Acidic and basic side chains lay side by side on this site, with little hydrophobic surface between them. A binder had to meet each charge with a suitable partner while keeping clear of like charges next door, and to make up for the water it displaced. The target was a C-type lectin domain-containing protein from Lacertinae lizards, and the binder was a 94-residue minibinder. Every structure and binding effect described here was predicted by computation, and none was measured.

Target sequence: MMPRPWFSPGRTFQDQKGDCRTPYLVSQKMGFVTYFSLCLLGILVSSPAKATCPNGWLENQGNCYAYIEKMMTWADAEVDCQSYGRGVHLASILNQKECSIVAKYILAQQKTRTDVWIGLYDPLQNRKWKWADNSPFNFASWNANQPGLFVPVANKFCVELREQKDFEKWDAVTCKEKNAFVCKQSP

Starting binder sequence: GKEVTVKDTAPYKGKDVDVTVTVKNYDKDSADVDVKADGKTFDLHLDRRTNNPARIKRDDGSSVKTWKQDDNVVGVKIRPDPDAPTFNAGIKLN

Folding the sequences together gives this model.
């Protein structure tokens, strides 16, 4: 057994359970490097993902989703989402599979058919879309002729899922419209 | 009385869809909203306290949704055809 740096049961280098004193740490400086690498890897591996969703929320691929049938502006909906806990925002949709799952979830939950807010918005009004949760924007499911400037009022800086497209297609609309919304919690 | 009328057109399948919106009998909380779209007529009453947004959806898939954004602005969303581009407007009141 190495006398130190820390593998004795005595705590010093190694007092906590699961500290790095095990792998051992090892030869003179050369083993030391290997030992720390194994310890760091073990720490990373031992951290279980446990996005336990709040009761009644949909769980999918480590994320939690809630359909909220309150009719709110985009800004008020984002504030309401954040009130449910840390890391909760209006939902990002980052690929086609997530798009389909969220759409089916809304169809199953919705009591009054209406369009639904998601977390996509244009904060600088320059057509550079952002997710409220700061996820990268590299997937979109725009409806036909979207997000263009088709309507006469140039206030289309927030994004809704279209009820008439079974929530699989996105429109840019005024952020002041009142809609139901989906919240998402990511780990 | 007080009223505001907005007209617009939107291209769809090689023709224009005409929309006319009239907002009347309004105050800081409420309004009557009349919509004529593609030969269809919709009459809505909205009230910020009890019925905001107000909406009509018909069997042919046409629909109108309207809401009071603030004391001086009424929002409207019109789908005269469920597959056409949607008319969206914020209408300033006098």
């Amino acid at each position: 057994m190495m006398p130190r740096p820390w593998f004795s049961p005595g705590r010093t280098f190694q007092d906590q359970k699961g500290d790095c004193r095990t792998p051992y740490l090892v030869s003179q400086k050369m083993g030391f490097v290997t030992y720390f690498s194994l310890c760091l890897l073990g720490i990373l591996v031992s951290s279980p993902a446990k996005a336990t969703c709040p009761n009644g929320w949909l769980e999918n691929q480590g994320n939690c989703y809630a359909y909220i049938e309150k009719m709110m502006t985009w800004a008020d909906a984002e504030v309401d989402c954040q009130s449910y806990g840390r890391g909760v925002h209006l939902a990002s949709i980052l690929n086609q599979k997530e798009c389909s799952i969220v759409a089916k979830y809304i169809l199953a939950q919705q009591k009054t058919r209406t369009d639904v807010w998601i977390g996509l918005y244009d904060p600088l009004q320059n057509r550079k879309w952002k997710w409220a949760d700061n996820s990268p924007f590299n997937f979109a499911s725009w409806n036909a002729n979207q997000p263009g400037l088709f309507v006469p009022v140039a206030n289309k800086f927030c994004v809704e899922l279209r009820e008439q497209k079974d929530f699989e297609k996105w429109d840019a609309v005024t952020c002041k419209e009142k809609n139901a919304f989906v919240c998402k919690q990511s780990p | 009385g007080k009223e505001v009328t907005v007209k617009d057109t939107a291209p769809y399948k090689g023709k224009d869809v005409d929309v006319t919106v009239t907002v009347k009998n309004y105050d800081k909380d409420s309004a009557d909203v009349d919509v004529k779209a593609d030969g269809k007529t919709f009459d809505l009453h909205l009230d910020r306290r009890t019925n905001n947004p107000a909406r009509i959806k018909r069997d042919d898939g046409s629909s109108v949704k309207t809401w009071k954004q603030d004391d001086n602005v009424v929002g409207v969303k019109i789908r005269p055809d469920p597959d056409a581009p949607t008319f969206n407007a914020g209408i300033k009141l006098n």

In the starting model, one binder strand ran along target residues 174 to 179, presenting K65, W67 and Q69. On the next strand, binder K77 formed salt bridges with target D115, E160 and E177, while R79 paired with target D115 beside the like charge of target R162. Binder K57 and D83 paired with target E163 and K165, respectively. Each trial made substitutions in the parent, the best design up to that point.

Trial 1, K65R, gave a poorer predicted binder. The lysine had formed a salt bridge with target E177 and hydrogen bonds to target N179 and the backbone of target K178. With arginine, the binder could not be placed reliably. The charge was preserved, so the broad guanidinium group may have fitted poorly among partners that suited a compact amine.

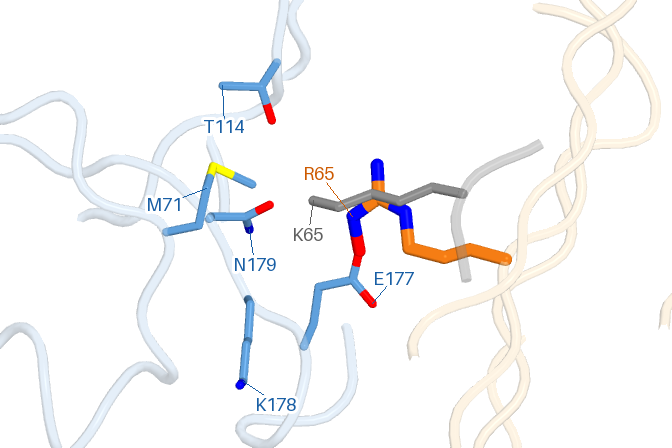
K65R near target E177, K178 and N179, with the old side chain in gray, the new one in orange and target residues in blue. Here and below, any dashes link polar atoms that lie close in one sampled model; only those that persist from model to model count as bonds in the text.

In trial 2, N52Q/P82E/F87Y, predicted affinity increased greatly. Loop residue P82 had only grazed target R162 and Q164, whereas E82 made a backbone hydrogen bond to R162 and packed against Q164. Loop residue 52 traded a faint contact with target K178 for one with target M71, and strand residue 87 had no lasting contact before or after.

The binder also shifted. Its N51 and T86 gained hydrogen bonds to target K178 and K156, respectively, while G61 lost its backbone bond to target Q164. Binder R55 now paired with target E163, and R79 with target E160 and D171. No single substitution could be credited, and the whole set was carried forward.

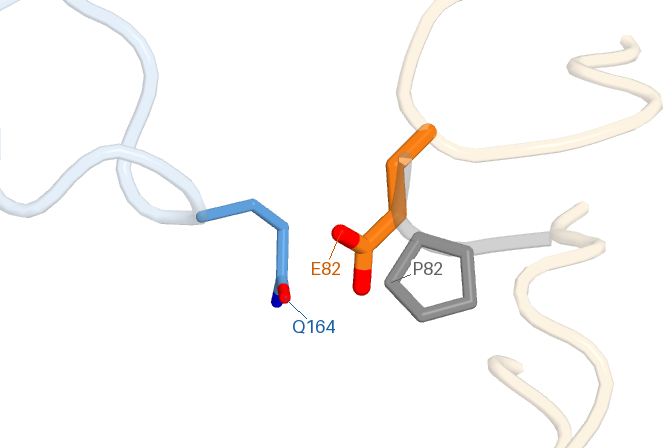
P82E beside target Q164.

W67Y/D83H/T86W, in trial 3, was predicted to be severely damaging. W67 had lain across target T174, K176, E177 and K178 and bonded to the K176 backbone. D83 had paired with target K165, and T86 had bonded to target K156. The variant, which had no dependable pose, shrank the aromatic ring, removed an acid and added bulk all at once, so the cause could not be isolated.

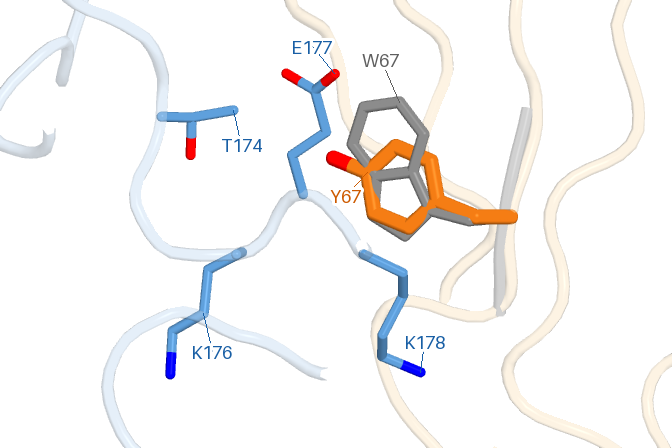
W67Y laid onto the parent's pose, with target T174, K176, E177 and K178.

Trial 4 tested T86E, and predicted binding was sharply reduced. This strand threonine had hydrogen bonded to target K156 through both backbone and side chain. A glutamate might have paired with that lysine, yet no convincing complex emerged. Both replacements tried here were larger and lacked threonine's strand-favoring branch, which suggested a preference for a small, branched residue.

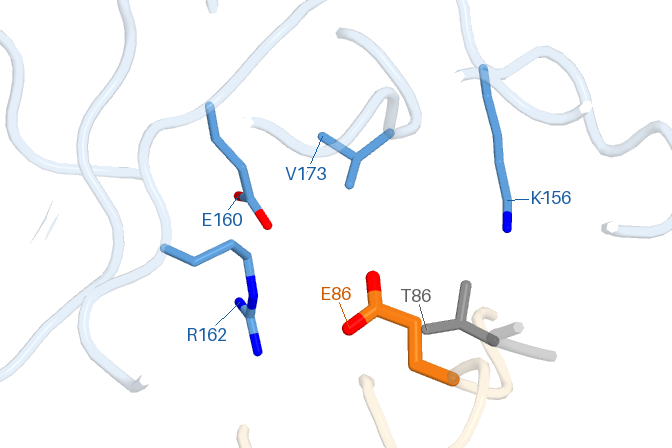
T86E with target K156, E160, R162 and V173.

With R79Q in trial 5, predicted binding was essentially unchanged. The arginine had bridged to target E160 and D171 while pressed against the positive target R162. Glutamine gave up the salt bridges and hydrogen bonded to R162 instead. Binder K77 also came close to R162, and E82 lost its backbone bond to it. Lost attraction and relieved repulsion may have roughly cancelled, and the parent was kept.

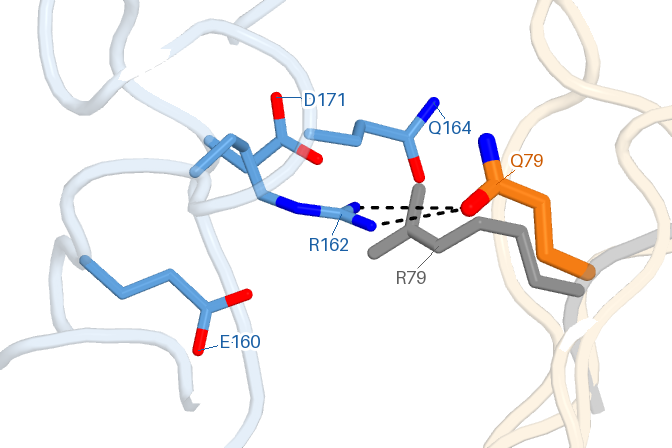
R79Q among target E160, R162, Q164 and D171.

Trial 6, K68R, was predicted to be very harmful. K68, on the strand bearing W67, had contacted the target only through a backbone hydrogen bond to K178. Arginine could in principle have kept that bond, so the contacts did not explain why the variant lacked a credible pose.

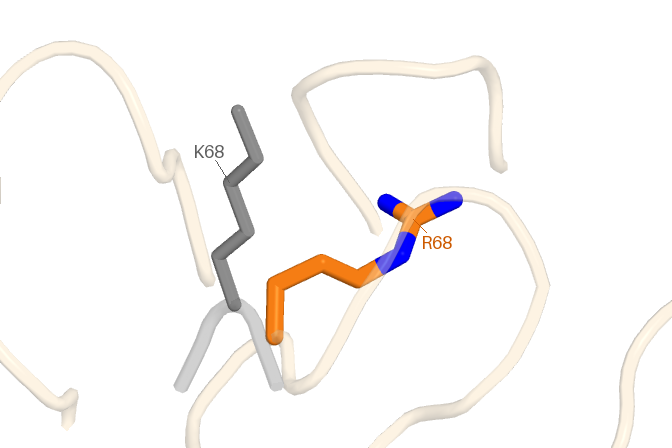
K68R, with no target residue close enough to be drawn.

Predicted affinity decreased steeply with Q69H in trial 7. The glutamine had rested against target K176, and the histidine variant found no settled position on the target. A rigid ring was perhaps less able to lie along the lysine than a flexible chain of glutamine's length.

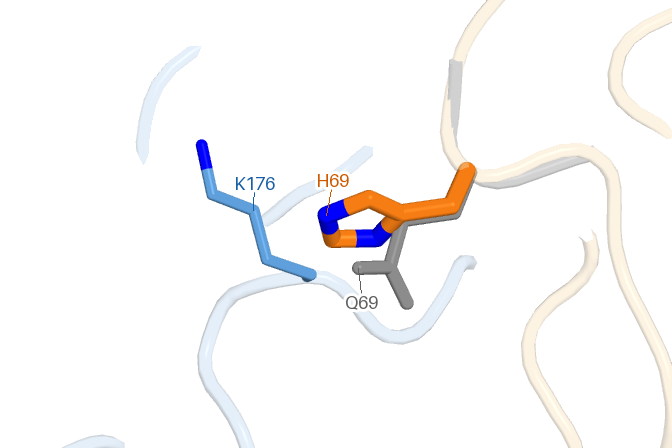
Q69H laid onto the parent's pose, beside target K176.

In trial 8, E82K made a far poorer predicted binder. E82 had packed against target Q164 and bonded through its backbone to target R162, and the variant's placement was uncertain. Reversing the charge put a cation in a loop facing target R162 and K165, so repulsion was a plausible cause.

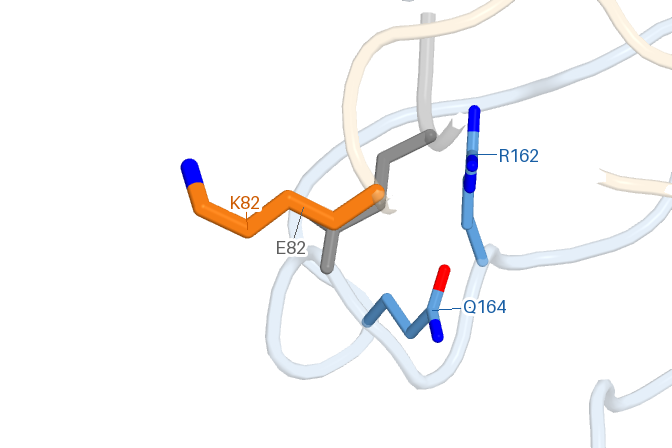
E82K near target R162 and Q164.

Trial 9 combined R55P/K57L/Q69H, and predicted binding was greatly reduced. R55 had paired with target E163, K57 had leaned on target Q164, and Q69 on target K176. No trustworthy pose remained. Proline removed a charge and can disrupt a strand, but Q69H had been very damaging in the predictions on its own, so the other substitutions could not be judged.

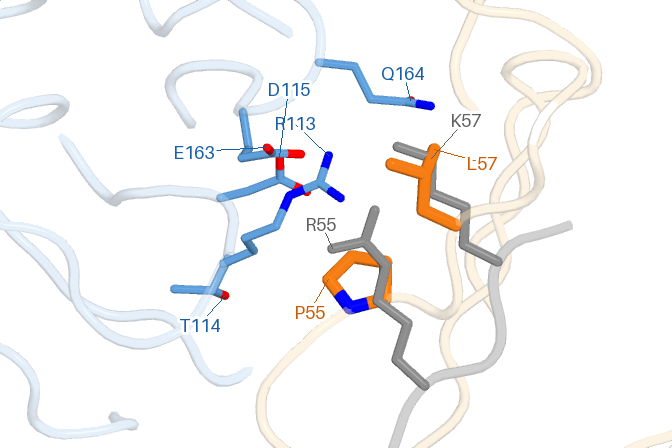
R55P/K57L with target R113, T114, D115, E163 and Q164.

D83A, in trial 10, was predicted to be harmful. The loop aspartate's salt bridge to target K165 gave way to a backbone hydrogen bond from alanine to target N145. Binder E82 also lost its bond to target R162, and K77 approached that like charge. The acid probably helped hold this loop against the basic edge of the site.

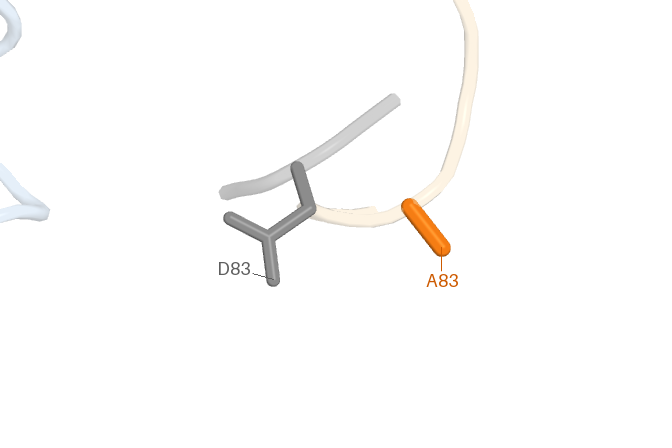
D83A, with the old binder laid onto the new pose and no target residue close enough to be drawn.

For Q52R in trial 11, predicted affinity decreased markedly. Glutamine had only brushed target M71, and arginine only brushed target T112. Such faint contacts did not account for so large an effect.

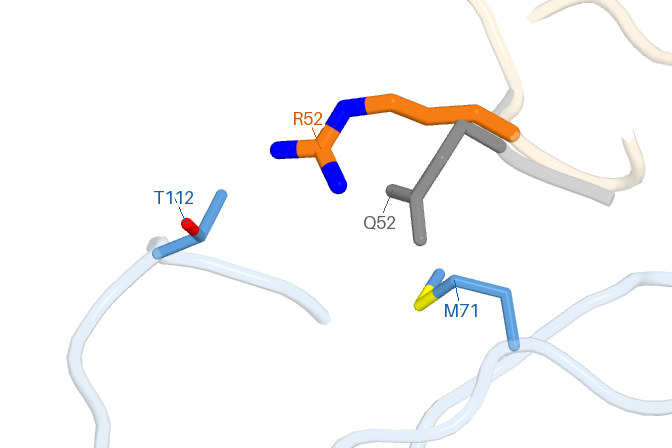
Q52R near target M71 and T112.

Trial 12, K77E, was predicted to be highly damaging. In the parent, this lysine had formed salt bridges with target E160 and E177 and packed against the latter. The variant could not be positioned with confidence, most likely because it put a carboxylate among target carboxylates and removed the charge that had balanced them.

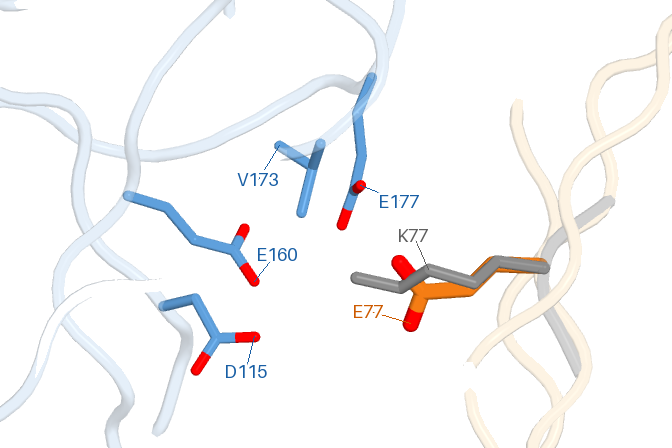
K77E laid onto the parent's pose, with target D115, E160, V173 and E177.

Q69E, in trial 13, was predicted to be advantageous. Like glutamine, glutamate packed against target K176. Keeping the shape while adding a negative charge beside a lysine may have helped, although no salt bridge appeared there. Elsewhere, binder G61 and D81 gained backbone hydrogen bonds to target Q164 and R162, respectively, and R79 gained a salt bridge to target D115. Binder K57 left target Q164, and T86 lost its side-chain bond to target K156, so that bond was evidently dispensable. This variant became the parent.

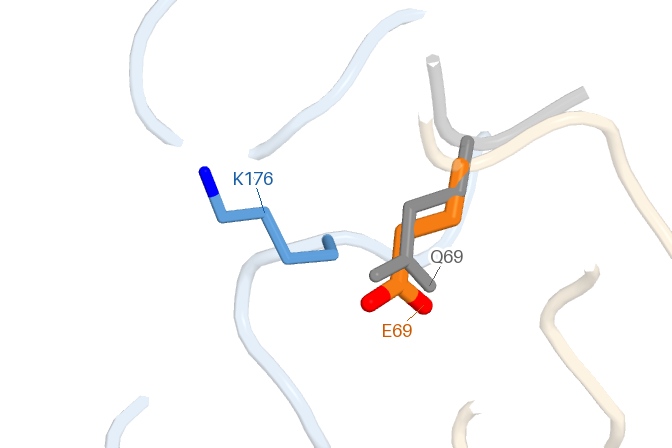
Q69E beside target K176.

In trial 14, P85I, predicted binding was improved. The loop proline had skimmed target N145, while isoleucine lightly touched target Q146, K156, D171, A172 and V173. Binder E82 gained a salt bridge to target K165, D83 packed against target A144, and K57 returned to target Q164. The contacts that G61, D81 and R79 had just gained were lost. Because isoleucine's own contacts were so light, the benefit may have come from letting the loop resettle as much as from nonpolar contact. The substitution was kept.

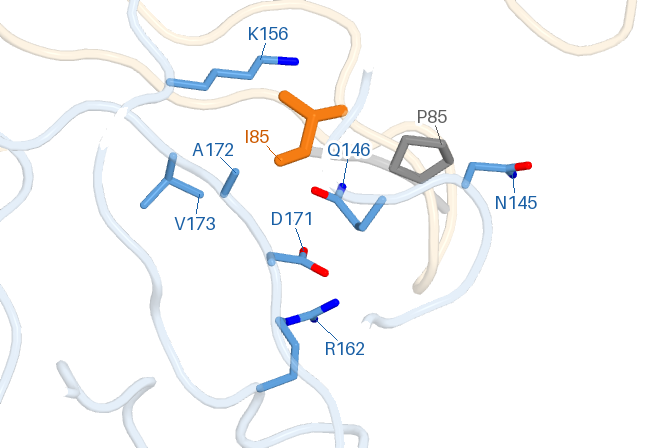
P85I with target N145, Q146, K156, D171, A172 and V173.

Trial 15, E69N/K77Y/E82A, produced a much poorer predicted binder. E69 had packed against target K176, and K77 had bridged to target D115, E160 and E177. E82 had bonded to target R162 and paired with target K165. Every substitution neutralized a charge that faced its opposite, which could explain the absence of a reliable pose, though their separate effects were unknown.

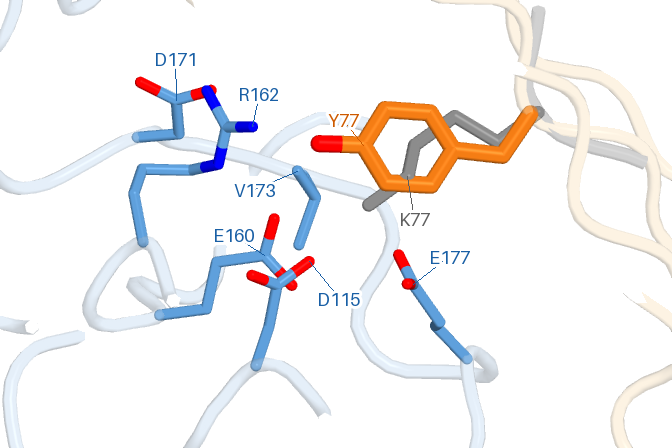
K77Y laid onto the parent's pose, with target D115, E160, R162, D171, V173 and E177.

The best design was the trial 14 variant, carrying N52Q/Q69E/P82E/P85I/F87Y. It was a far better predicted binder than the starting design, and its interface was modelled with confidence.

Final binder sequence: GKEVTVKDTAPYKGKDVDVTVTVKNYDKDSADVDVKADGKTFDLHLDRRTNQPARIKRDDGSSVKTWKEDDNVVGVKIRPDEDAITYNAGIKLN

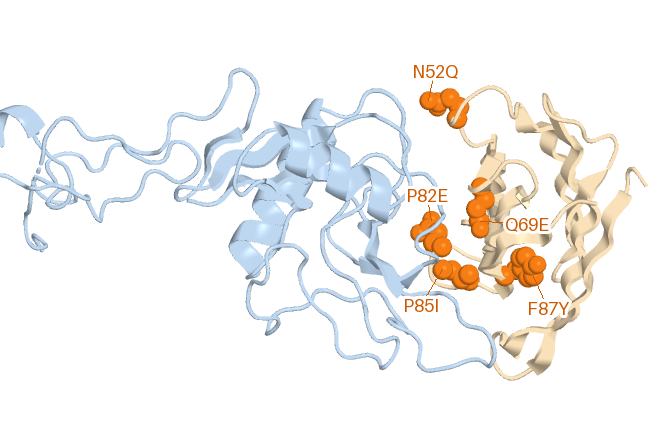
The final complex, with the target in pale blue, the binder in pale orange and side chains that differ from the start as orange spheres.

Overall, the predictions favored a binder that matched this site's charges patch by patch. Lysines at binder positions 65 and 77 met target E177 and, for K77, target D115 and E160. Acids at binder positions 82 and 83 faced target K165, and glutamate at 69 lay against target K176. Binder W67 covered the target segment from T174 to K178, flanked by hydrogen bonds from K68 and N88, while R55 paired with target E163. Neither W67 nor R55 was tested alone. Isoleucine was preferred to proline at binder position 85, and position 79, facing mixed charges, accepted arginine or glutamine.

The predictions disfavored reversing the charge at binder positions 77 or 82, replacing the acid at 83 with alanine, and placing histidine at 69 or glutamate at 86. They also disfavored arginine at 52, 65 and 68, even where it replaced a lysine and left the charge as it was.